Student: The target is a DUF6968 family protein from Streptomyces: MTMIHELGVVVAERELEARGINGERRPVVVKLGKPHPDPLGDGKDWCCPHQILGLGDESVMATFGVDSLQAFLLGVRHLKMELTERAATGAVALTWLGKPHLGRLNIYPEPE

The starting antibody Fv, numbered sequentially along each chain, is: VH: EVTLKESGPALVKPTQTLTLTCTFSGFVFTYPDVAVGWIRQPPGKALEWLANIGYEDEKSYNPSLKNRLTISKDTSKNQVVLTMTNMDPVDTATYYCARSFGLTIRVWGQGTMVTVSS VL: DIQMTQSPSSLSASVGDRVTITCLASEDIDEKVAWYQQKPGKAPKLLIYAAVFLSSGVPSRFSGSGSGTDYTLTISSLQPEDFATYYCQQAYSSTLTFGGGTKVEIK

Computed backbone of the complex, before any changes:
Amino acid sequence: MTMIHELGVVVAERELEARGINGERRPVVVKLGKPHPDPLGDGKDWCCPHQILGLGDESVMATFGVDSLQAFLLGVRHLKMELTERAATGAVALTWLGKPHLGRLNIYPEPE
Amino acid sequence: EVTLKESGPALVKPTQTLTLTCTFSGFVFTYPDVAVGWIRQPPGKALEWLANIGYEDEKSYNPSLKNRLTISKDTSKNQVVLTMTNMDPVDTATYYCARSFGLTIRVWGQGTMVTVSS
Amino acid sequence: DIQMTQSPSSLSASVGDRVTITCLASEDIDEKVAWYQQKPGKAPKLLIYAAVFLSSGVPSRFSGSGSGTDYTLTISSLQPEDFATYYCQQAYSSTLTFGGGTKVEIK
Repeated sequence: MTMIHELGVVVAERELEARGINGERRPVVVKLGKPHPDPLGDGKDWCCPHQILGLGDESVMATFGVDSLQAFLLGVRHLKMELTERAATGAVALTWLGKPHLGRLNIYPEPE
Repeated sequence: EVTLKESGPALVKPTQTLTLTCTFSGFVFTYPDVAVGWIRQPPGKALEWLANIGYEDEKSYNPSLKNRLTISKDTSKNQVVLTMTNMDPVDTATYYCARSFGLTIRVWGQGTMVTVSS
Repeated sequence: DIQMTQSPSSLSASVGDRVTITCLASEDIDEKVAWYQQKPGKAPKLLIYAAVFLSSGVPSRFSGSGSGTDYTLTISSLQPEDFATYYCQQAYSSTLTFGGGTKVEIK
């Protein structure tokens, strides 16, 4: 049985630019929805819906945590990992405000 | 869409060298962390990783088989090639081509069955 | 080599049951574990990467957890289409290794 997550109220978003090998440029938008109790759980877990538009599969994804903050932070980490893989698959460079990084979606310390 | 297709002989005699070719599409070898590799599975048995080749031609091999394996790529043909020397009946398996990112296999080919028999 | 010890090797369960499969790494792999589903006669398919993240299109009844050396795949409510063999794989060392697999049979 496949469940469809809804993005719901968007609480954060970012527009990135994807540059292809031919120099074409397209917007890539990441969105985080408001964390909410997991409708399929026992009422104790939280779900953070999130989505990437303009690069790869546009279906709504979800991460789960024991509270709304954990679900949200996992959603941010999930978006970072998906953007990196999808950019490699599509042979595009992602930039934010013209810079070659994802706008600090990584909340963990970056390797030196 | 990433696709991978294995090609090569269905039957190999003991002691011969097996050559398998993976033809891929939907990605290019232009990013670090992207690799194409090979995994095999004897009938009814577990998966066994064989080799990977990456963006800057970095290669890794299963240590127990490394003296028998060579992996190479031809990016102009979108191909990765595996050779395995001195085939034996125990090497009978389905051989899969796979694309990985960050050492996680994201896409598998359909596999090709290779039988090693007199 | 990092050894991945997967248990159980097989199990039988009813539709609707919670199923848990475990994988033990011989050293700390920093949550760099993937889980694959393989149906008979088919290639494996990625379910979970980096211990906890569902691959695109994977139903939310699948979840992953763990840290250090101990990792778990859970199916919260088993469905008929979940009959398959499941494998863990460490993605920490460039010499990849798989667990021995867990065959899940529907009663």

Where do they meet?

Tutor: Mostly along a target helix, from Leu74 to Thr89. Heavy-chain CDR-H1 and CDR-H3 cover the end around target Glu85 and Ala88, while light-chain CDR-L2 lies over target His78 and Met81. All structures and binding effects here are computed predictions, and none is an experimental finding. Each candidate is built on and compared with the reference, the best design so far.

Student: What does heavy-chain F27V+V34E do?

Tutor: In CDR-H1, Phe27 grazes target Thr89 and Val34 grazes target Ala88. Predicted affinity decreases sharply, and the candidate cannot be placed reliably on the target. Lost aromatic bulk or the new charge could be responsible.

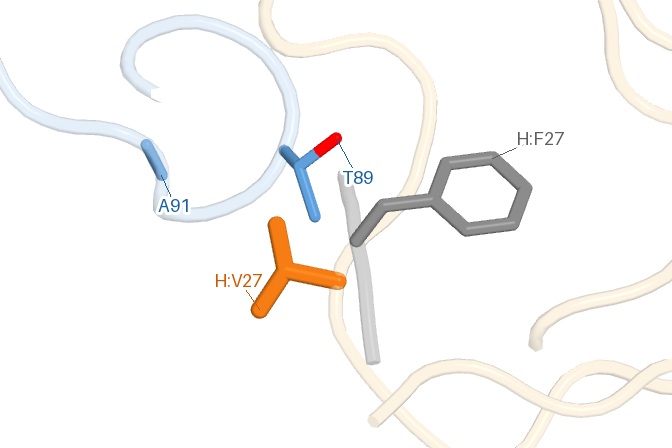
Heavy-chain F27V is overlaid on the reference pose near target Thr89 and Ala91, with the old side chain gray, the new orange and target residues blue. Each close-up shows one of several predicted models, with close polar atoms joined by dashes; some don't hold up in repeat predictions, and the text doesn't count them.

Student: And heavy-chain F27S alone?

Tutor: This replaces the same ring at the edge of target Thr89. It is expected to hurt greatly, leaving no dependable pose. So faint a contact hardly explains that; the ring may instead support the shape of CDR-H1, which neither serine nor valine would do as well.

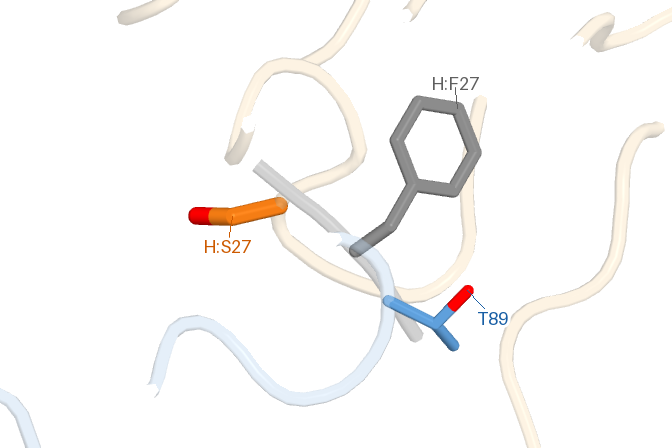
Heavy-chain F27S is overlaid on the reference pose beside target Thr89.

Student: What about heavy-chain F101Y+R106H?

Tutor: In CDR-H3, Phe101 rests against target Thr84, Glu85 and Ala88, while Arg106 forms a salt bridge with target Glu82 and touches Glu85. Predicted affinity decreases steeply, and the binding geometry is uncertain. Histidine is short and mostly neutral, so it probably cannot keep the bridge, though the tyrosine may also contribute.

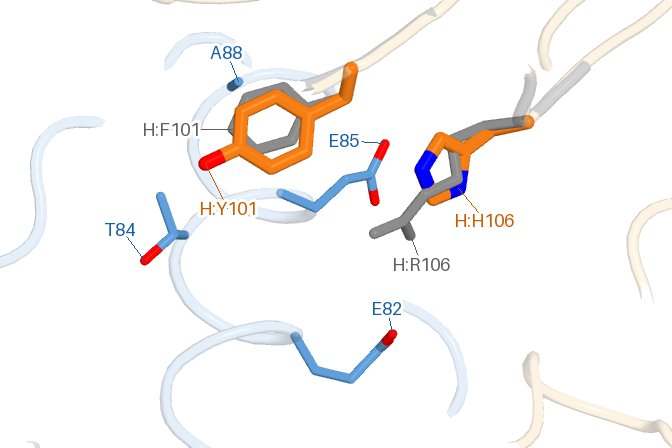
Heavy-chain F101Y+R106H is overlaid on the reference pose with target Glu82, Thr84, Glu85 and Ala88.

Student: How does heavy-chain V28R + light-chain A50Y fare?

Tutor: Heavy-chain Val28 brushes target Ala91, and light-chain Ala50 in CDR-L2 sits against target Met81. The pair is expected to hurt badly, with no trustworthy placement. Tyrosine may be too large beside that methionine, but its effect cannot be separated from the arginine's.

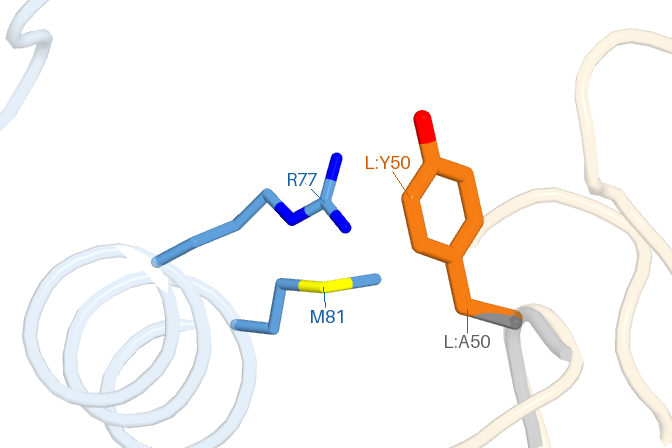
Light-chain A50Y is shown with target Arg77 and Met81.

Student: And heavy-chain T30L + light-chain L54H?

Tutor: Heavy-chain Thr30 in CDR-H1 has no lasting target contact, and light-chain Leu54 in CDR-L2 just reaches target His78. Predicted affinity increases, making this the reference. Light-chain His54 makes a backbone hydrogen bond with target His78, and light-chain Pro59 gains contact with target Thr2. Heavy-chain Leu30 stays unengaged, so the histidine is the likelier contributor, although neither mutation is isolated.

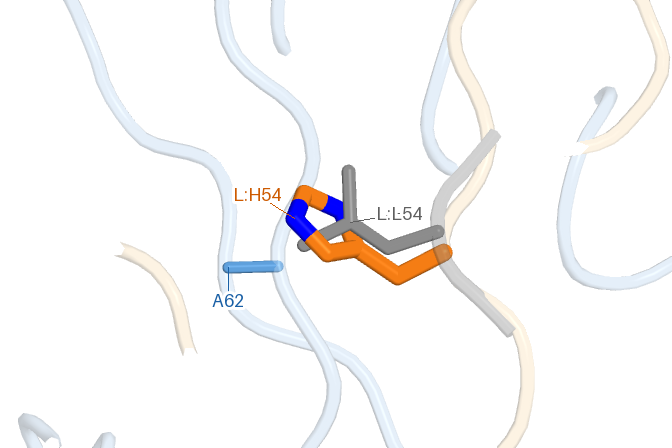
Light-chain L54H is shown near target Ala62.

Student: What happens with heavy-chain V28W + light-chain F53Y?

Tutor: Heavy-chain Val28 skims target Ala91, whereas light-chain Phe53 in CDR-L2 nestles among target Thr63, Leu74, Arg77, His78 and Met81. Predicted affinity decreases greatly, and no convincing pose emerges. Burying a hydroxyl in that largely nonpolar patch could be costly, as could accommodating the tryptophan.

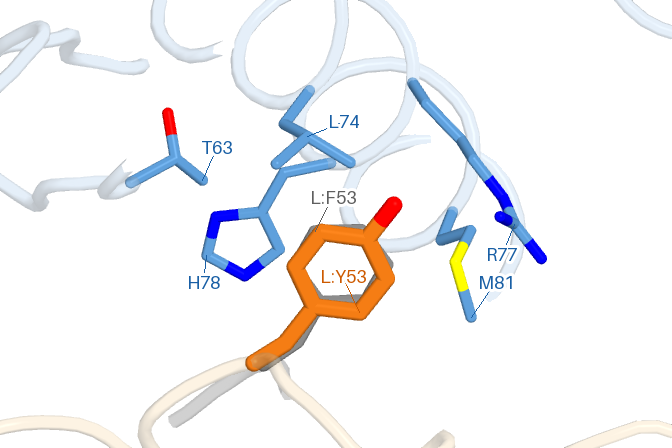
Light-chain F53Y is shown among target Thr63, Leu74, Arg77, His78 and Met81.

Student: What about heavy-chain R106I + light-chain Y49L?

Tutor: Heavy-chain Arg106 pairs with target Glu82. Light-chain Tyr49, a framework residue, hydrogen-bonds to target His78 and Glu82 and leans on Met81. Replacing both is expected to hurt severely. The new contacts are uncertain, but neither replacement side chain can hydrogen-bond, so target Glu82 plausibly loses its partners.

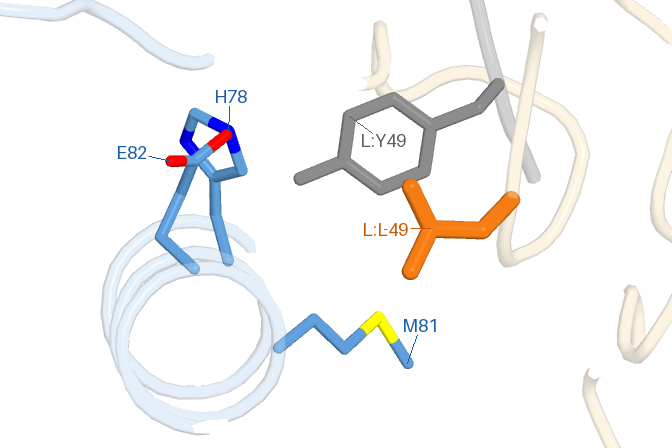
Light-chain Y49L is shown with target His78, Met81 and Glu82.

Student: How does heavy-chain Y31H+E56N fare?

Tutor: Tyr31 in CDR-H1 lies against target Ala87 and Ala88 and hydrogen-bonds to the backbone of target Val92. Glu56 in CDR-H2 makes no steady contact. The pair is expected to help, and both mutations join the reference. Heavy-chain His31 keeps only target Ala88, heavy-chain Asn56 remains unengaged, and light-chain His54 now meets target Phe64. With contacts both lost and gained, the cause is unclear.

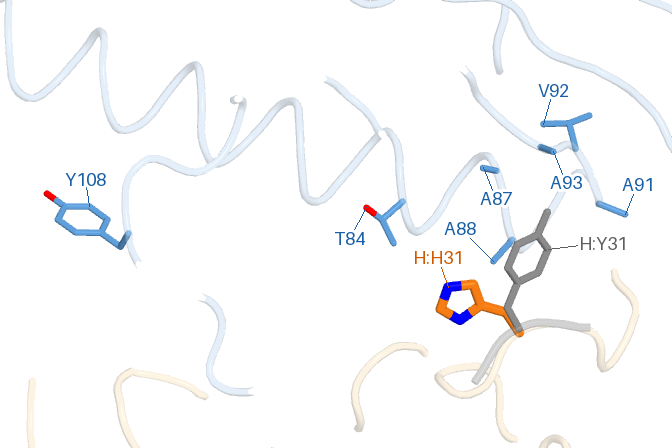
Heavy-chain Y31H is shown with nearby target residues, including Ala87, Ala88 and Val92.

Student: And heavy-chain H31R + light-chain F53E?

Tutor: Heavy-chain His31 touches target Ala88, and light-chain Phe53 fills the patch around target Leu74 and Met81. There is a large decrease in predicted affinity, without a reliable pose. A carboxylate probably suits that greasy surface poorly, even with target Arg77 nearby, though the new arginine may share the blame.

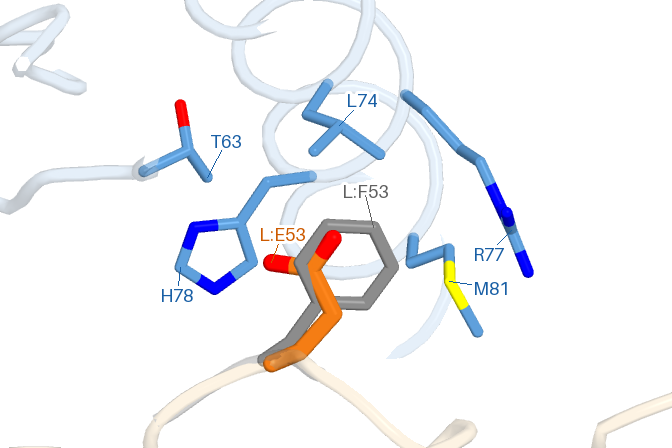
Light-chain F53E is overlaid on the reference pose among target Thr63, Leu74, Arg77, His78 and Met81.

Student: What does heavy-chain V34L do?

Tutor: Val34 only just reaches target Ala88. Predicted affinity increases, and this candidate becomes the reference. Leu34 now settles against that alanine. Leucine's extra carbon probably closes a small gap while keeping the contact nonpolar, unlike the earlier glutamate.

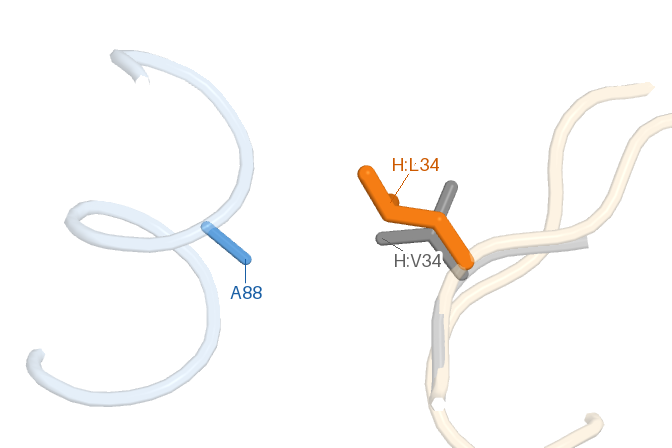
Heavy-chain V34L is shown beside target Ala88.

Student: What about heavy-chain G26L?

Tutor: Gly26 in CDR-H1 lightly touches target Thr89. This mutation is expected to hurt. Leu26 finds no stable contact, and heavy-chain Phe27 loses its packing against target Thr89, suggesting that a side chain here shifts the loop.

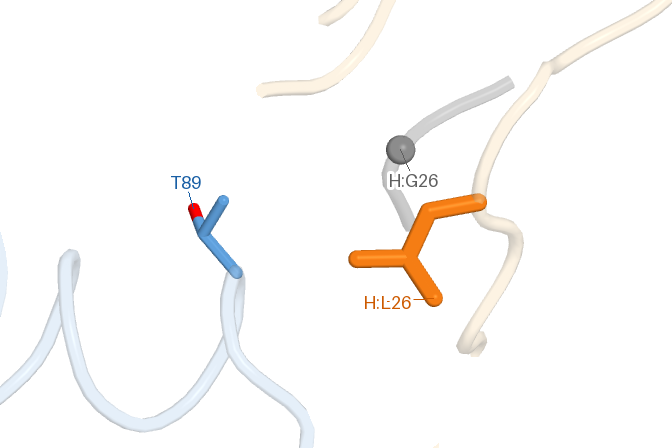
Heavy-chain G26L is shown near target Thr89.

Student: And heavy-chain V36I?

Tutor: Val36 in CDR-H1 has no persistent contact with the target. Predicted affinity is essentially unchanged, so the reference keeps valine. Isoleucine makes no steady contact either, which probably explains why this conservative swap matters little.

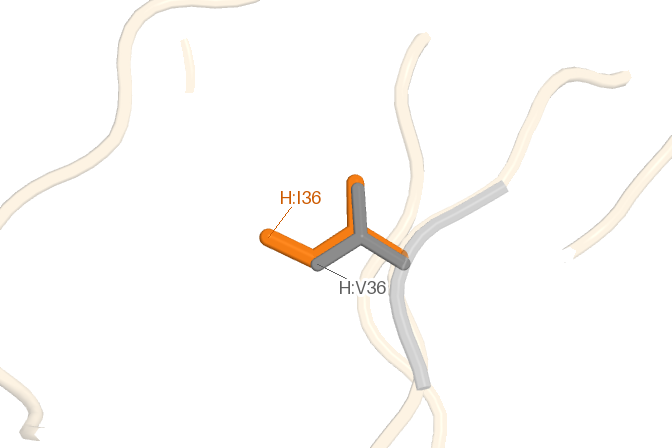
Heavy-chain V36I is shown with no target residue close enough to draw.

Student: What happens with heavy-chain F101Y + light-chain F53Y?

Tutor: Heavy-chain Phe101 covers target Thr84, Glu85 and Ala88, and light-chain Phe53 occupies the patch around target Leu74. Adding a hydroxyl to each is expected to hurt greatly. Light-chain Tyr53 keeps the same neighbours, but heavy-chain Tyr101 loses target Thr84, and the salt bridge from light-chain Glu31 to target Arg77 disappears. The hydroxyls may disturb close packing or be costly to strip of water. Neither tyrosine appears alone in any candidate, so their shares are unknown.

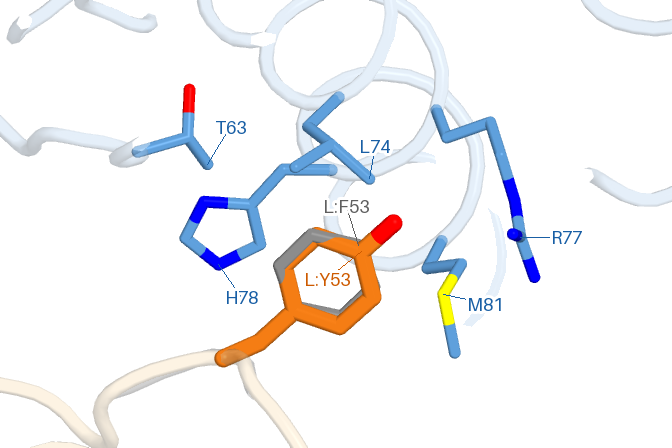
Light-chain F53Y is shown with target Thr63, Leu74, Arg77, His78 and Met81.

Student: How does heavy-chain G26Y fare?

Tutor: The glycine, as before, grazes target Thr89. Predicted affinity decreases. Tyr26 gains no lasting contact, and heavy-chain Phe27 again loses target Thr89. Since leucine and tyrosine behave alike, the loop may need glycine's small size or backbone freedom.

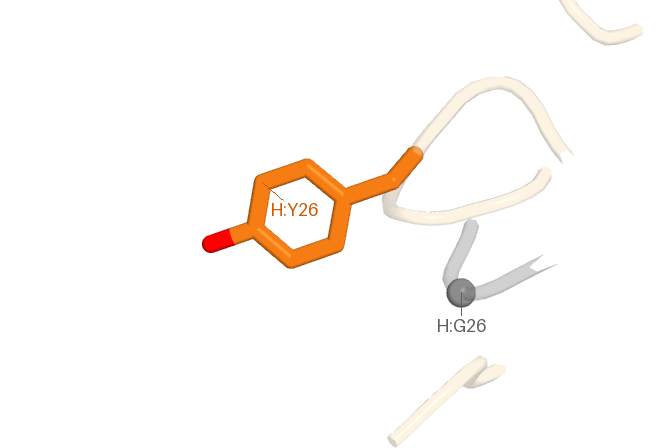
Heavy-chain G26Y is shown with the reference overlaid on the new pose and no target residue close enough to draw.

Student: And heavy-chain F101R?

Tutor: Phe101 lies across target Thr84, Glu85 and Ala88. Predicted affinity decreases sharply, and the pose becomes uncertain. Although arginine might seem a partner for target Glu85, heavy-chain Arg99 already fills that role. This spot probably favors a nonpolar ring, which also fits the tyrosine candidates.

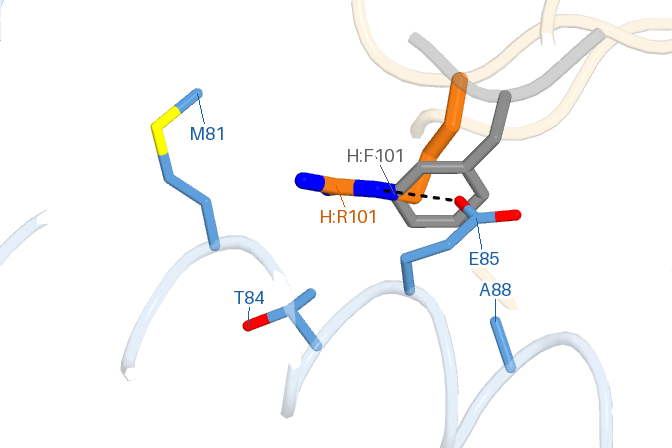
Heavy-chain F101R is shown with target Met81, Thr84, Glu85 and Ala88.

Student: Which design is best overall?

Tutor: The one carrying heavy-chain T30L+Y31H+V34L+E56N and light-chain L54H: VH: EVTLKESGPALVKPTQTLTLTCTFSGFVFLHPDLAVGWIRQPPGKALEWLANIGYNDEKSYNPSLKNRLTISKDTSKNQVVLTMTNMDPVDTATYYCARSFGLTIRVWGQGTMVTVSS VL: DIQMTQSPSSLSASVGDRVTITCLASEDIDEKVAWYQQKPGKAPKLLIYAAVFHSSGVPSRFSGSGSGTDYTLTISSLQPEDFATYYCQQAYSSTLTFGGGTKVEIK

Its predicted affinity is far above the starting design's, and its interface is modelled with moderate confidence.

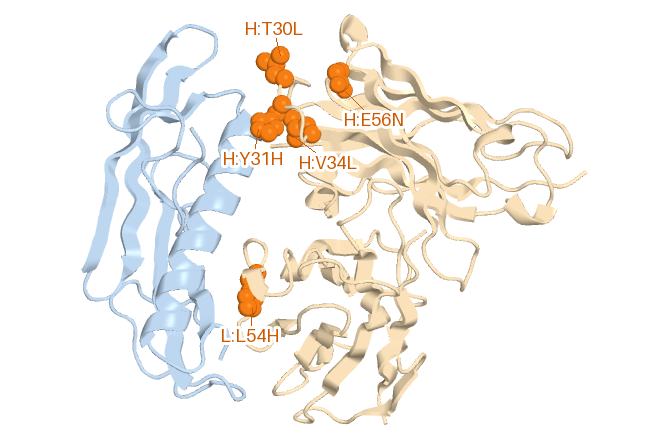
The final complex shows the target in pale blue and the binder in pale orange, with side chains that differ from the start as orange spheres.

Student: So what does this target want from a binder?

Tutor: The predictions favor nonpolar packing along the helix. Light-chain Phe53 and the small Ala50 cover target Met81, while heavy-chain Phe101, Leu34 and His31 gather around target Ala88.

Polar partners flank that packing. Heavy-chain Arg99 and Arg106 pair with target Glu85 and Glu82, and light-chain Glu31 with target Arg77. Hydrogen bonds link light-chain Tyr49 to target His78 and Glu82, light-chain His54 to target His78, and light-chain Ser56 to target Asp57.

The predictions also favor keeping heavy-chain Gly26 and Phe27, probably for loop shape, and avoiding arginine at heavy-chain 101. Less certainly, because those mutations come in pairs, they argue against adding hydroxyls to the two central phenylalanines, placing charge at light-chain 53 or bulk at light-chain 50, and removing the partners of target Glu82.